The binder covers a largely hydrophobic stretch of β-sheet, with its adjoining loops and a rim of charged side chains, on an AsnC/Lrp ligand binding domain-containing transcription regulator from Candidatus Woykebacteria. It is a 68-residue minibinder that lays its own strands against this surface. Every structure and binding outcome here is predicted, and none is measured.

Target sequence: MVKAIVLIDCRVGKPTAVSSALRELMGHPKGNSSARVLAADSVTGPFDVIAAIESDTLDKIGQFVTDVIQNVDGVLRTETCLCLAA

Starting binder: SSRNYDAVLIARAVTRKGNDVFLIRLTRPKRPPSFLILLQEDGGFDAHHFEGLTEDEVREIFRERVAQ

The two are predicted to dock like this:
């Protein structure tokens, strides 16, 4: 399993809606979902929302960021930190 | 453009209670680095941003958070 931290910048007024949308995906992978959401929260700092996700491969992490996270209404930009062993 | 940060995970640990803690270095052009320490808890995060510190200073804070 590969884990990643996704740092998310949002439009004004959207961080809570974005974190809520991502939290609805927590727990069980849905059908064609390429990754599982482990955590999502609105935060104070240089980013507005942080998510932790996991999947089988790096390609699936990238696919989930592109196809799911970046398509949540209110998301402007993302930066992905991979949690690699070594 | 609007993508302002390069972010690199530079440390990861697990607290005694089993919570993941992450240390992330943030860099942008023409600015000194800053750091995020993230404690992952119950589907959320406790997040702290540090500016004006060295990497060694932040790693000490990180170790203190891991020990809690």
């Amino acid at each position: 399993m590969v884990k990643a931290i996704v740092l998310i910048d949002c439009r004004v007024g959207k961080p809570t809606a974005v974190s809520s949308a991502l939290r609805e995906l927590m727990g069980h992978p849905k059908g064609n979902s390429s990754a599982r959401v482990l955590a999502a929260d609105s935060v104070t700092g240089p980013f507005d929302v942080i998510a932790a996700i996991e999947s089988d491969t790096l390609d699936k992490i990238g696919q989930f960021v592109t196809d799911v996270i970046q398509n949540v209404d209110g998301v402007l930009r993302t930066e992905t930190c991979l949690c690699l062993a070594a | 453009s609007s993508r302002n940060y390069d972010a690199v995970l530079i440390a990861r640990a697990v607290t005694r209670k089993g919570n993941d803690v992450f240390l992330i270095r943030l860099t942008r052009p023409k600015r000194p680095p800053s750091f995020l320490i993230l404690l992952q808890e119950d589907g959320g995060f406790d997040a702290h941003h540090f500016e004006g510190l060295t990497e060694d200073e932040v790693r000490e804070i990180f170790r203190e958070r891991v020990a809690q």

Each step alters the best design so far and is compared with it. Substitutions are always in the binder, and the residues they touch are the target's.

The first step changes serine 2 to aspartate, arginine 3 to valine, arginine 12 to serine and phenylalanine 45 to histidine. Ser2 and Arg3 graze Arg77, and Arg12 lies near the like-charged Lys3. Phe45, on the fourth strand, fills a pocket of Ile5, Ala39, Asp41, Ile50, Ala51 and Ala52. What happens to recognition of the target?

Predicted recognition suffers badly, and no reliable pose emerges. Polar histidine may suit the greasy pocket poorly, but its effect is not isolated.

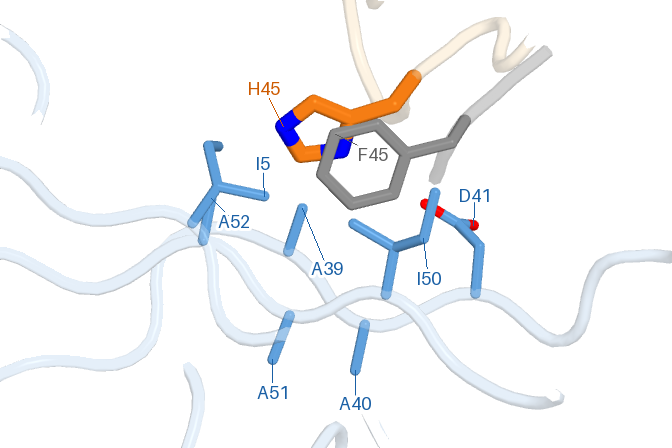
Phenylalanine 45 to histidine near target Ile5, Ala39 and Ile50, with the old side chain gray, the new one orange and target residues blue. Only one of the repeated predictions is pictured each time, with dashes for its possible hydrogen bonds; some don't hold up in repeat predictions, and the text doesn't count them.

On the first strand, Asp6 sits near the equally negative Glu79; on the second, Phe22 rests on Ile5 and Cys83. Is binding preserved, improved or reduced by aspartate 6 to serine with phenylalanine 22 to tyrosine?

Improved, in the prediction, and both are carried forward. Ser6 only brushes Glu79 and Tyr22 keeps the ring's contacts, although binder Gln40 loses a hydrogen bond to Lys3. Relief of charge repulsion is a plausible cause, but either substitution could contribute.

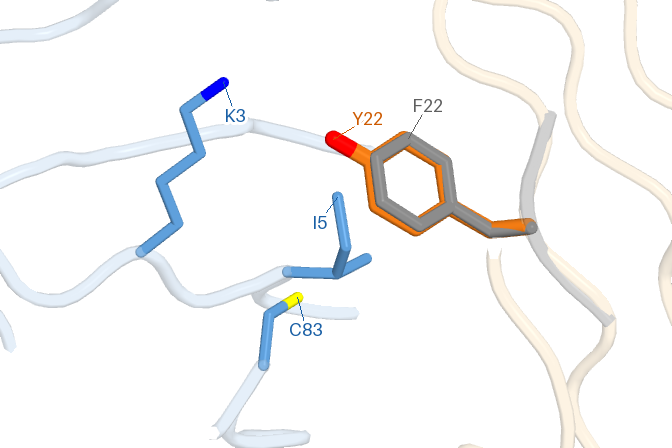
Phenylalanine 22 to tyrosine beside target Lys3, Ile5 and Cys83.

Suppose we could order serine 1 to tyrosine with phenylalanine 45 to leucine. Ser1 skims Asp9, Pro46 and Asp48, while Phe45 fills its pocket. Would this bind better or worse?

Much worse, by prediction. Tyr1 finds no lasting contact. Leu45 keeps Ala39, Ile50, Ala51 and the backbone hydrogen bond to Asp41, but no longer reaches Ile5 or Ala52. Either substitution could be responsible.

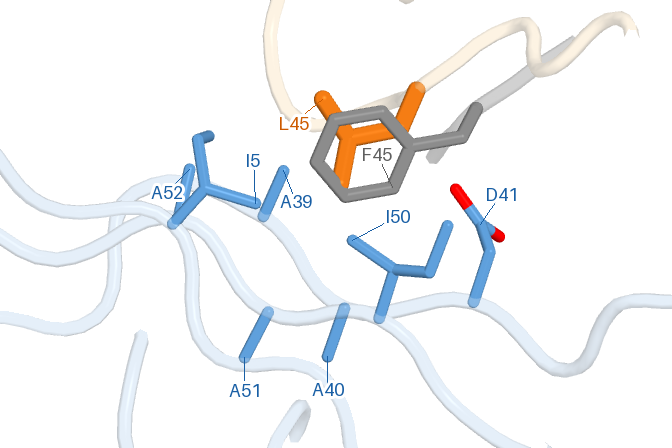
Phenylalanine 45 to leucine among target Ile5, Ala39, Ile50 and Ala52.

Now phenylalanine 45 to leucine, in the same pocket, accompanies aspartate 20 to asparagine, on the second strand where Asp20 forms a salt bridge with Lys3. Before this goes on an order sheet, does it hurt binding?

No, it is predicted to be essentially neutral, and is not adopted. Asn20 hardly meets Lys3, and Leu45 packs as in the previous step, with binder Leu38 again reaching Ile5. Leucine can apparently serve here; the contacts do not explain why the two steps differ so much.

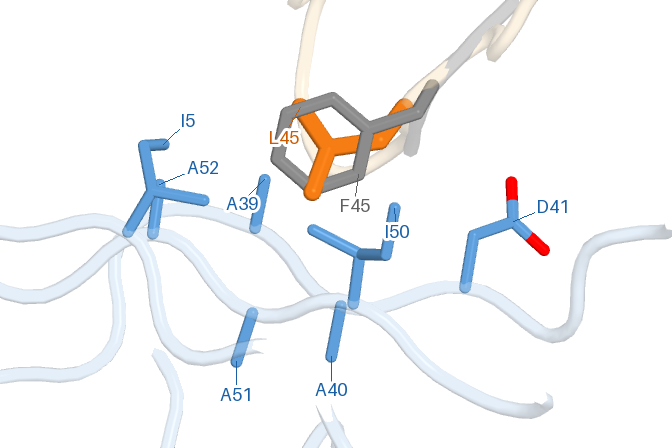
Phenylalanine 45 to leucine with target Ala39, Asp41, Ile50 and Ala51.

Ser1 lies lightly against Asp9, Pro46 and Asp48, Asn4 grazes Arg77, Ala7 packs against Glu79, and Phe45 occupies the pocket. Are serine 1 to glutamine, asparagine 4 to serine, alanine 7 to arginine and phenylalanine 45 to alanine tolerated together?

No, predicted affinity falls steeply, with no dependable pose. Alanine would leave the pocket mostly empty and arginine may crowd position 7, though neither is tested alone.

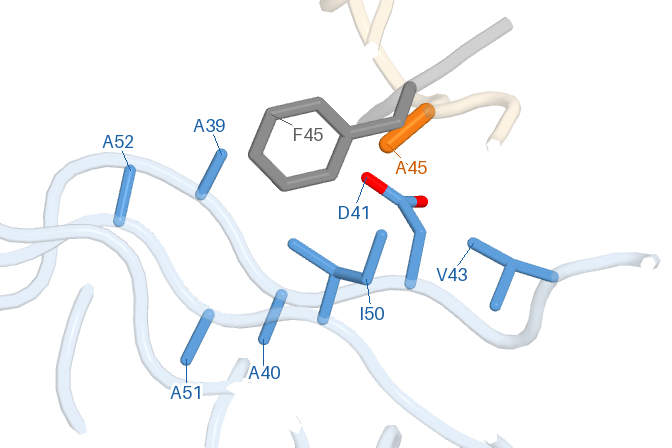
Phenylalanine 45 to alanine near target Ala39, Val43 and Ile50.

Another candidate combines serine 1 to glutamine, leucine 9 to isoleucine, leucine 38 to valine and glycine 43 to alanine. Ser1 is peripheral, Leu9 touches Cys83 and Leu38 touches Ile50. Gly43, in a loop, hydrogen-bonds through its backbone to Arg23 and Ala40. Does the binder stick better?

No, modelled binding is far worse. Gln1 makes no stable contact, Ile9 adds Cys81, Val38 keeps Ile50, and Ala43 meets Met26 but loses the Arg23 bond. Binder Ile24 stops packing against Ile5, Leu7 and Cys81, suggesting that the sheets fit together less well.

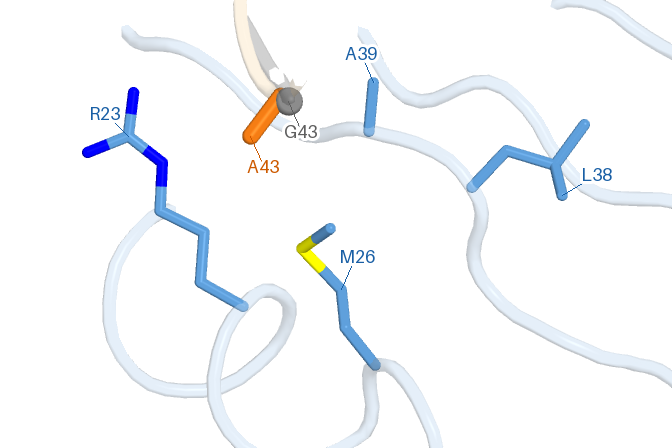
Glycine 43 to alanine beside target Arg23 and Met26.

Leu9, Leu26 and Leu38, on neighbouring strands, rest on Cys83, Phe47 and Ile50 respectively, and Gly44 skims Arg23 and Ala39 through Asp41. How do leucine 9 to tyrosine, leucine 26 to tyrosine, leucine 38 to glutamine and glycine 44 to serine affect recognition?

It suffers greatly in the model, which cannot place the binder with confidence. Swapping leucines for bulkier or more polar residues probably disrupts the hydrophobic face.

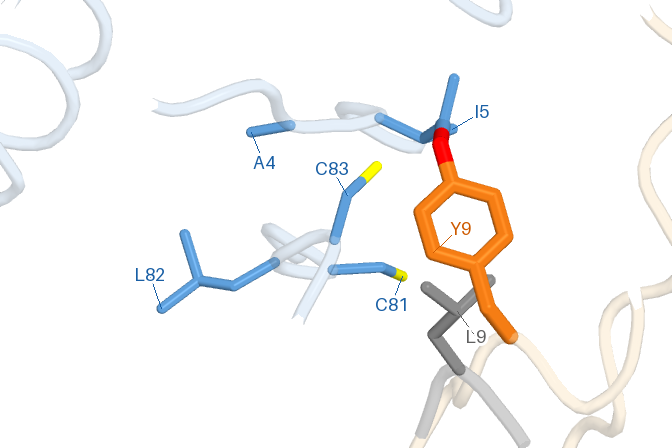
Leucine 9 to tyrosine near target Ile5, Cys81 and Cys83.

Tyr5 lies on the Pro46–Phe47 loop, Arg12 near Lys3, Leu38 on Ile50, and Gly43 bonds to Arg23 and Ala40. Is binding preserved, improved or reduced after tyrosine 5 to serine, arginine 12 to tryptophan, leucine 38 to tryptophan and glycine 43 to glutamate?

Sharply reduced, as computed, and the pose is uncertain. Tryptophan may be too large at position 38, but the blame cannot be apportioned.

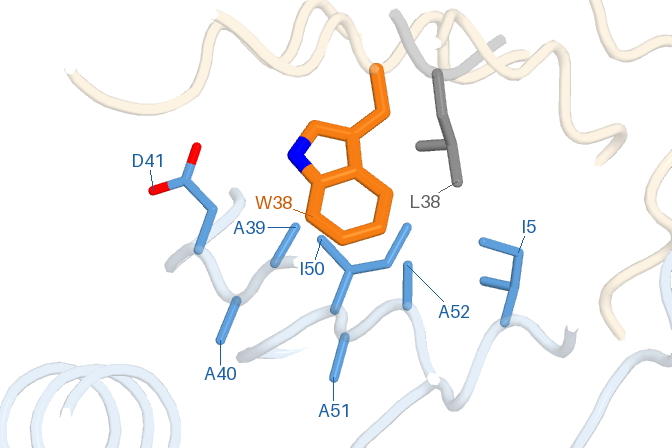
Leucine 38 to tryptophan near target Ile5, Ala39 and Ile50.

Consider ordering alanine 7 to serine, tyrosine 22 to leucine, aspartate 42 to lysine and phenylalanine 45 to alanine. Ala7 touches Glu79, Tyr22 covers Ile5 and Cys83, Asp42 brushes Arg23, and Phe45 fills the pocket. Better or worse?

Predicted binding drops a long way, without a trustworthy pose. Removing both rings probably sacrifices buried surface, and Lys42 may be repelled by Arg23.

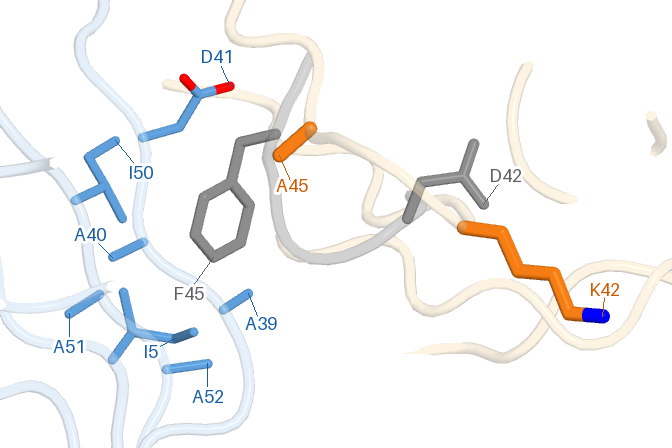
Phenylalanine 45 to alanine and aspartate 42 to lysine, overlaid on the earlier design's pose near target Ala39, Asp41 and Ile50.

Arg3 only grazes Arg77, whereas Ile24, on the second strand, sits against Ile5, Leu7 and Cys81. Would arginine 3 to methionine with isoleucine 24 to lysine hurt binding?

Yes, predicted binding suffers severely, and no convincing pose is found. Burying lysine's charge among nonpolar side chains is the likelier cause.

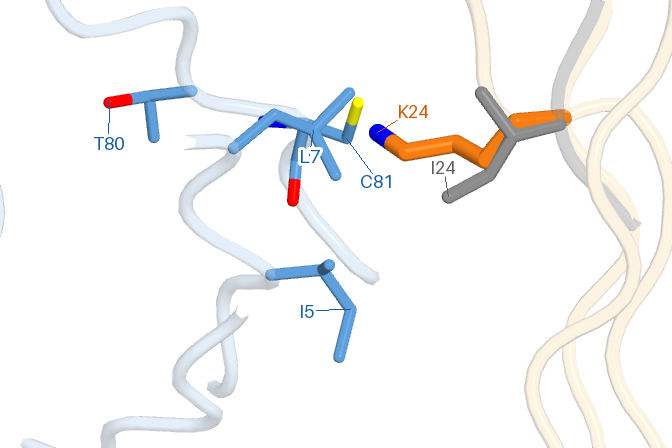
Isoleucine 24 to lysine, overlaid on the earlier design's pose near target Ile5, Leu7 and Cys81.

On the fourth strand, Phe45 sits in its pocket and Ala47 touches Val43. Is phenylalanine 45 to arginine with alanine 47 to tyrosine tolerated?

No, computed affinity is much lower. Tyr47 keeps Val43 and hydrogen-bonds to the Thr44 backbone, but Arg45 merely brushes Asp41. Losing the pocket packing probably outweighs the new bond.

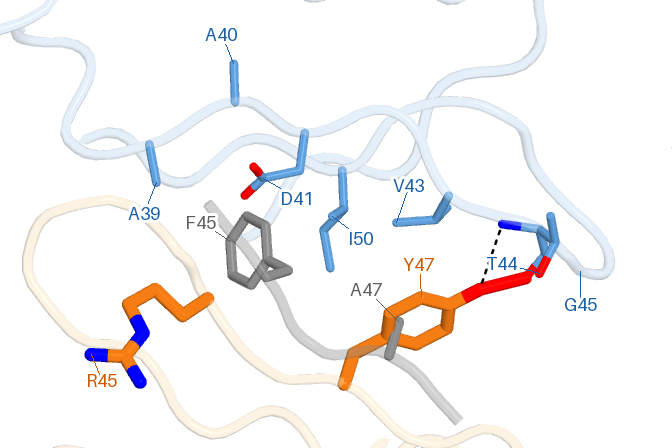
Phenylalanine 45 to arginine and alanine 47 to tyrosine near target Asp41, Val43 and Thr44.

Tyr5, just before the first strand, leans on Pro46 and Phe47. Does tyrosine 5 to lysine make the binder stick better?

No, predicted binding stays roughly where it was, and tyrosine remains. Lys5 packs against Phe47 and hydrogen-bonds to the Pro46 backbone, so a ring seems dispensable here.

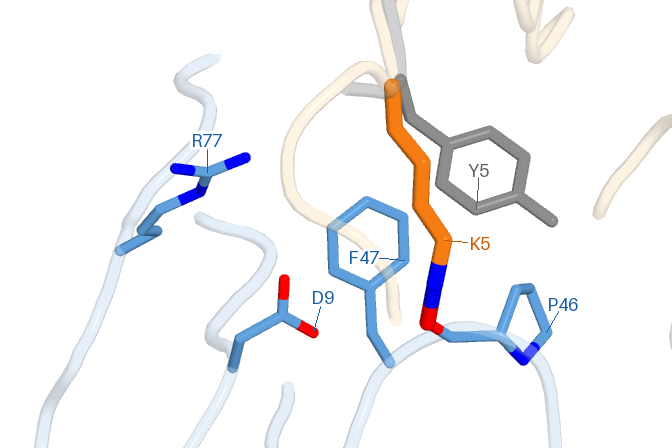
Tyrosine 5 to lysine near target Asp9, Pro46 and Phe47.

Gly44, at the start of the fourth strand, makes only glancing contact with Arg23, Ala39, Ala40 and Asp41. What does glycine 44 to arginine do to recognition?

Predicted recognition improves, and Arg44 is carried forward. It lies against Asp41 and forms a salt bridge with it, which probably more than offsets binder Ile24 losing contact with Ile5.

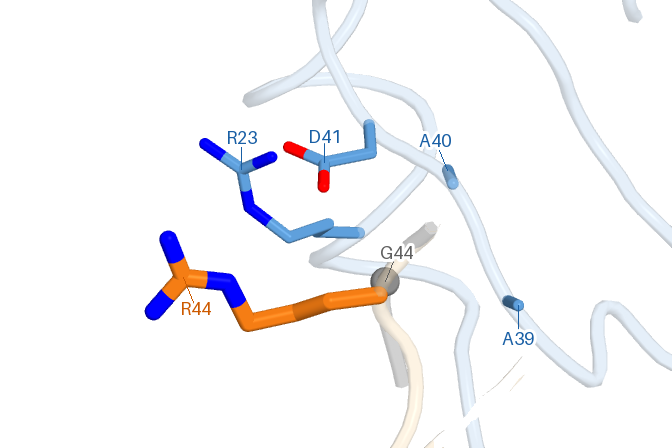
Glycine 44 to arginine beside target Arg23 and Asp41.

Ala7, on the first strand, now lightly touches target Leu7, Glu79 and Cys81. Is binding preserved, improved or reduced by alanine 7 to leucine?

Greatly reduced, in the prediction. The leucine packs against those same residues, but binder Ile24 loses target Leu7, and binder Arg3 nears the like-charged Arg77. The extra bulk may push its neighbours out of position.

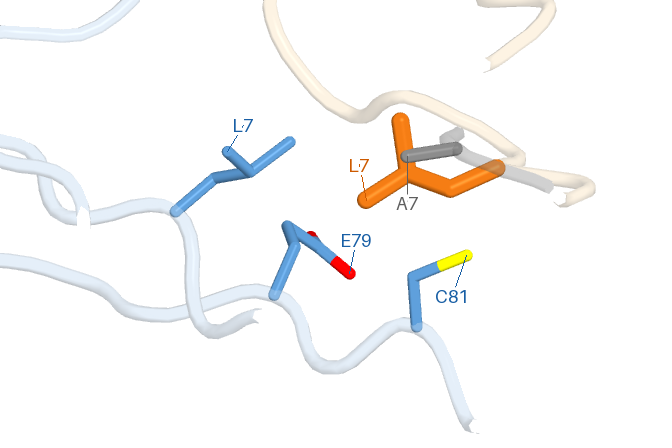
Alanine 7 to leucine facing target Leu7, Glu79 and Cys81.

Gly43 shares a backbone hydrogen bond with Ala40. If we ordered glycine 43 to methionine, should we expect better or worse binding?

Worse; modelled binding drops. Met43 keeps that bond and packs against Arg23 and Met26, while binder Phe45 loses Ala52. The loop may need glycine's conformational freedom to seat the next strand.

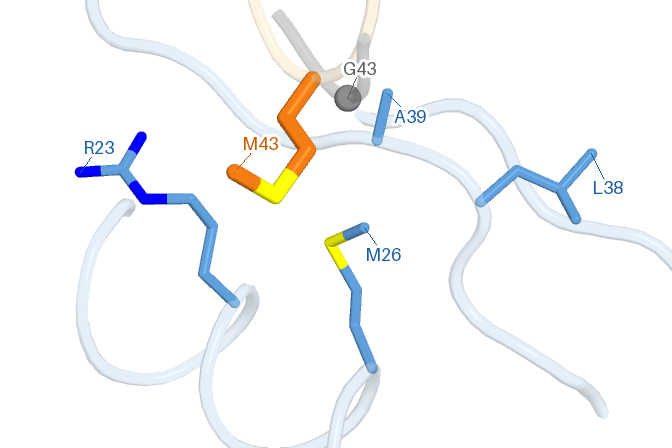
Glycine 43 to methionine beside target Arg23 and Met26.

Phenylalanine 45 to tyrosine adds just a hydroxyl to the ring enclosed by Ile5, Ile50 and their neighbours. Does it hurt binding?

Yes, and the predicted loss is large. Tyr45 keeps its backbone bond to Asp41 but packs only against Ala39, and binder Tyr22 loses Cys83. The pocket probably offers the hydroxyl neither room nor a partner.

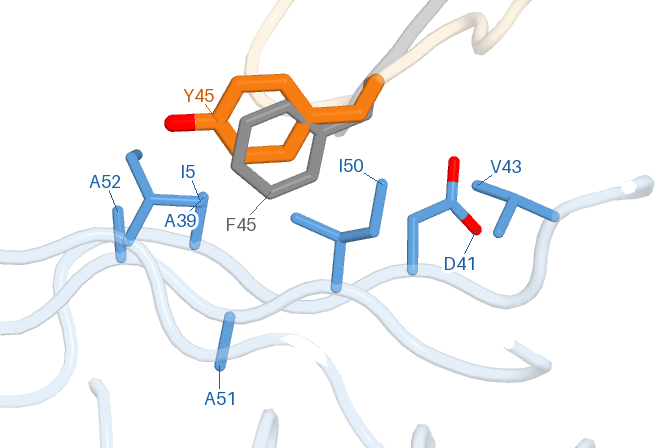
Phenylalanine 45 to tyrosine near target Ile5, Ala39 and Ile50.

Ser2 grazes Asp9, Tyr5 leans on Pro46 and Phe47, Leu9 touches Cys83, and Gln40, on the third strand, touches Ala39. Are serine 2 to asparagine, tyrosine 5 to arginine, leucine 9 to methionine and glutamine 40 to glutamate tolerated together?

Yes, predicted affinity even improves, and all are carried forward. Arg5 keeps Phe47 and forms a salt bridge with Asp9, despite nearby Arg77, which Asn2 brushes. Met9 spans Cys81, Cys83 and Leu84, Glu40 pairs with Lys3, and binder Arg12 now engages Leu84 and Ala86. Matched charges and wider packing may both help, though no substitution can take the credit alone.

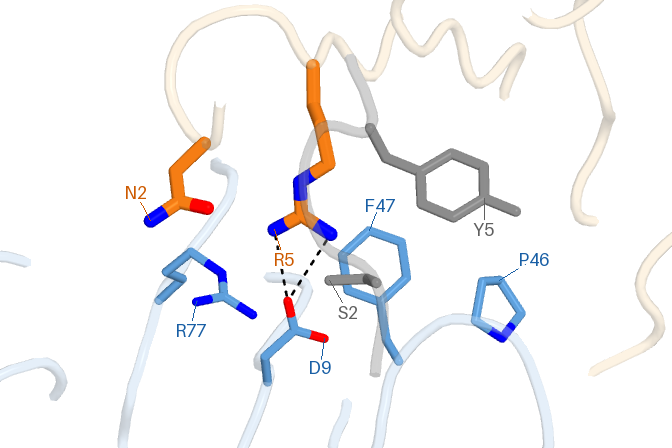
Tyrosine 5 to arginine and serine 2 to asparagine near target Asp9, Phe47 and Arg77.

Phe45 still packs from Ile5 across to Ala52. Does phenylalanine 45 to tryptophan make the binder stick better?

No, it makes predicted binding worse. Trp45 adds Val43 and a hydrogen bond to the Ile50 backbone but loses Ala51. Binder Met9 leaves Cys81 and the Glu40 salt bridge breaks, suggesting that the larger ring shifts the binder.

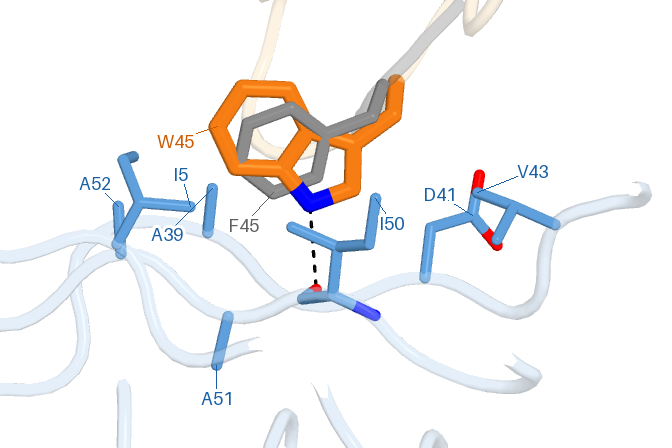
Phenylalanine 45 to tryptophan among target Ile5, Val43 and Ile50.

The best design overall carries Asn2, Arg5, Ser6, Met9, Tyr22, Glu40 and Arg44. It is predicted to bind far better than the start, with a confidently modelled interface.

Final binder: SNRNRSAVMIARAVTRKGNDVYLIRLTRPKRPPSFLILLEEDGRFDAHHFEGLTEDEVREIFRERVAQ

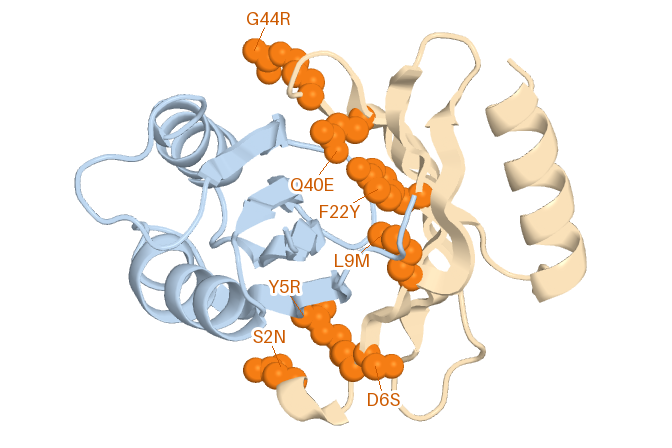
The whole final complex, with the target pale blue, the binder pale orange and side chains that differ from the start as orange spheres.

The predictions favor a snug hydrophobic core built around binder Phe45, in the pocket between target Ile5, Ala39 and Ile50. Leucine passes there in one combination, whereas tyrosine and tryptophan each fare worse. Around it they favor nonpolar binder residues at 9, 24, 26 and 38, a ring at 22 over target Ile5 and Cys83, a small residue at 7 and glycine at 43, with backbone bonds to target Ala40 and Asp41.

At the rim they favor complementary charge. Binder Arg44 against target Asp41 has the clearest support, while Arg5 against Asp9, Glu40 against Lys3 and a neutral residue at 6 near Glu79 are supported only in combination. They disfavor polar or charged groups in the core, an emptied pocket, and added bulk at binder positions 7 and 43, even when it makes new contacts.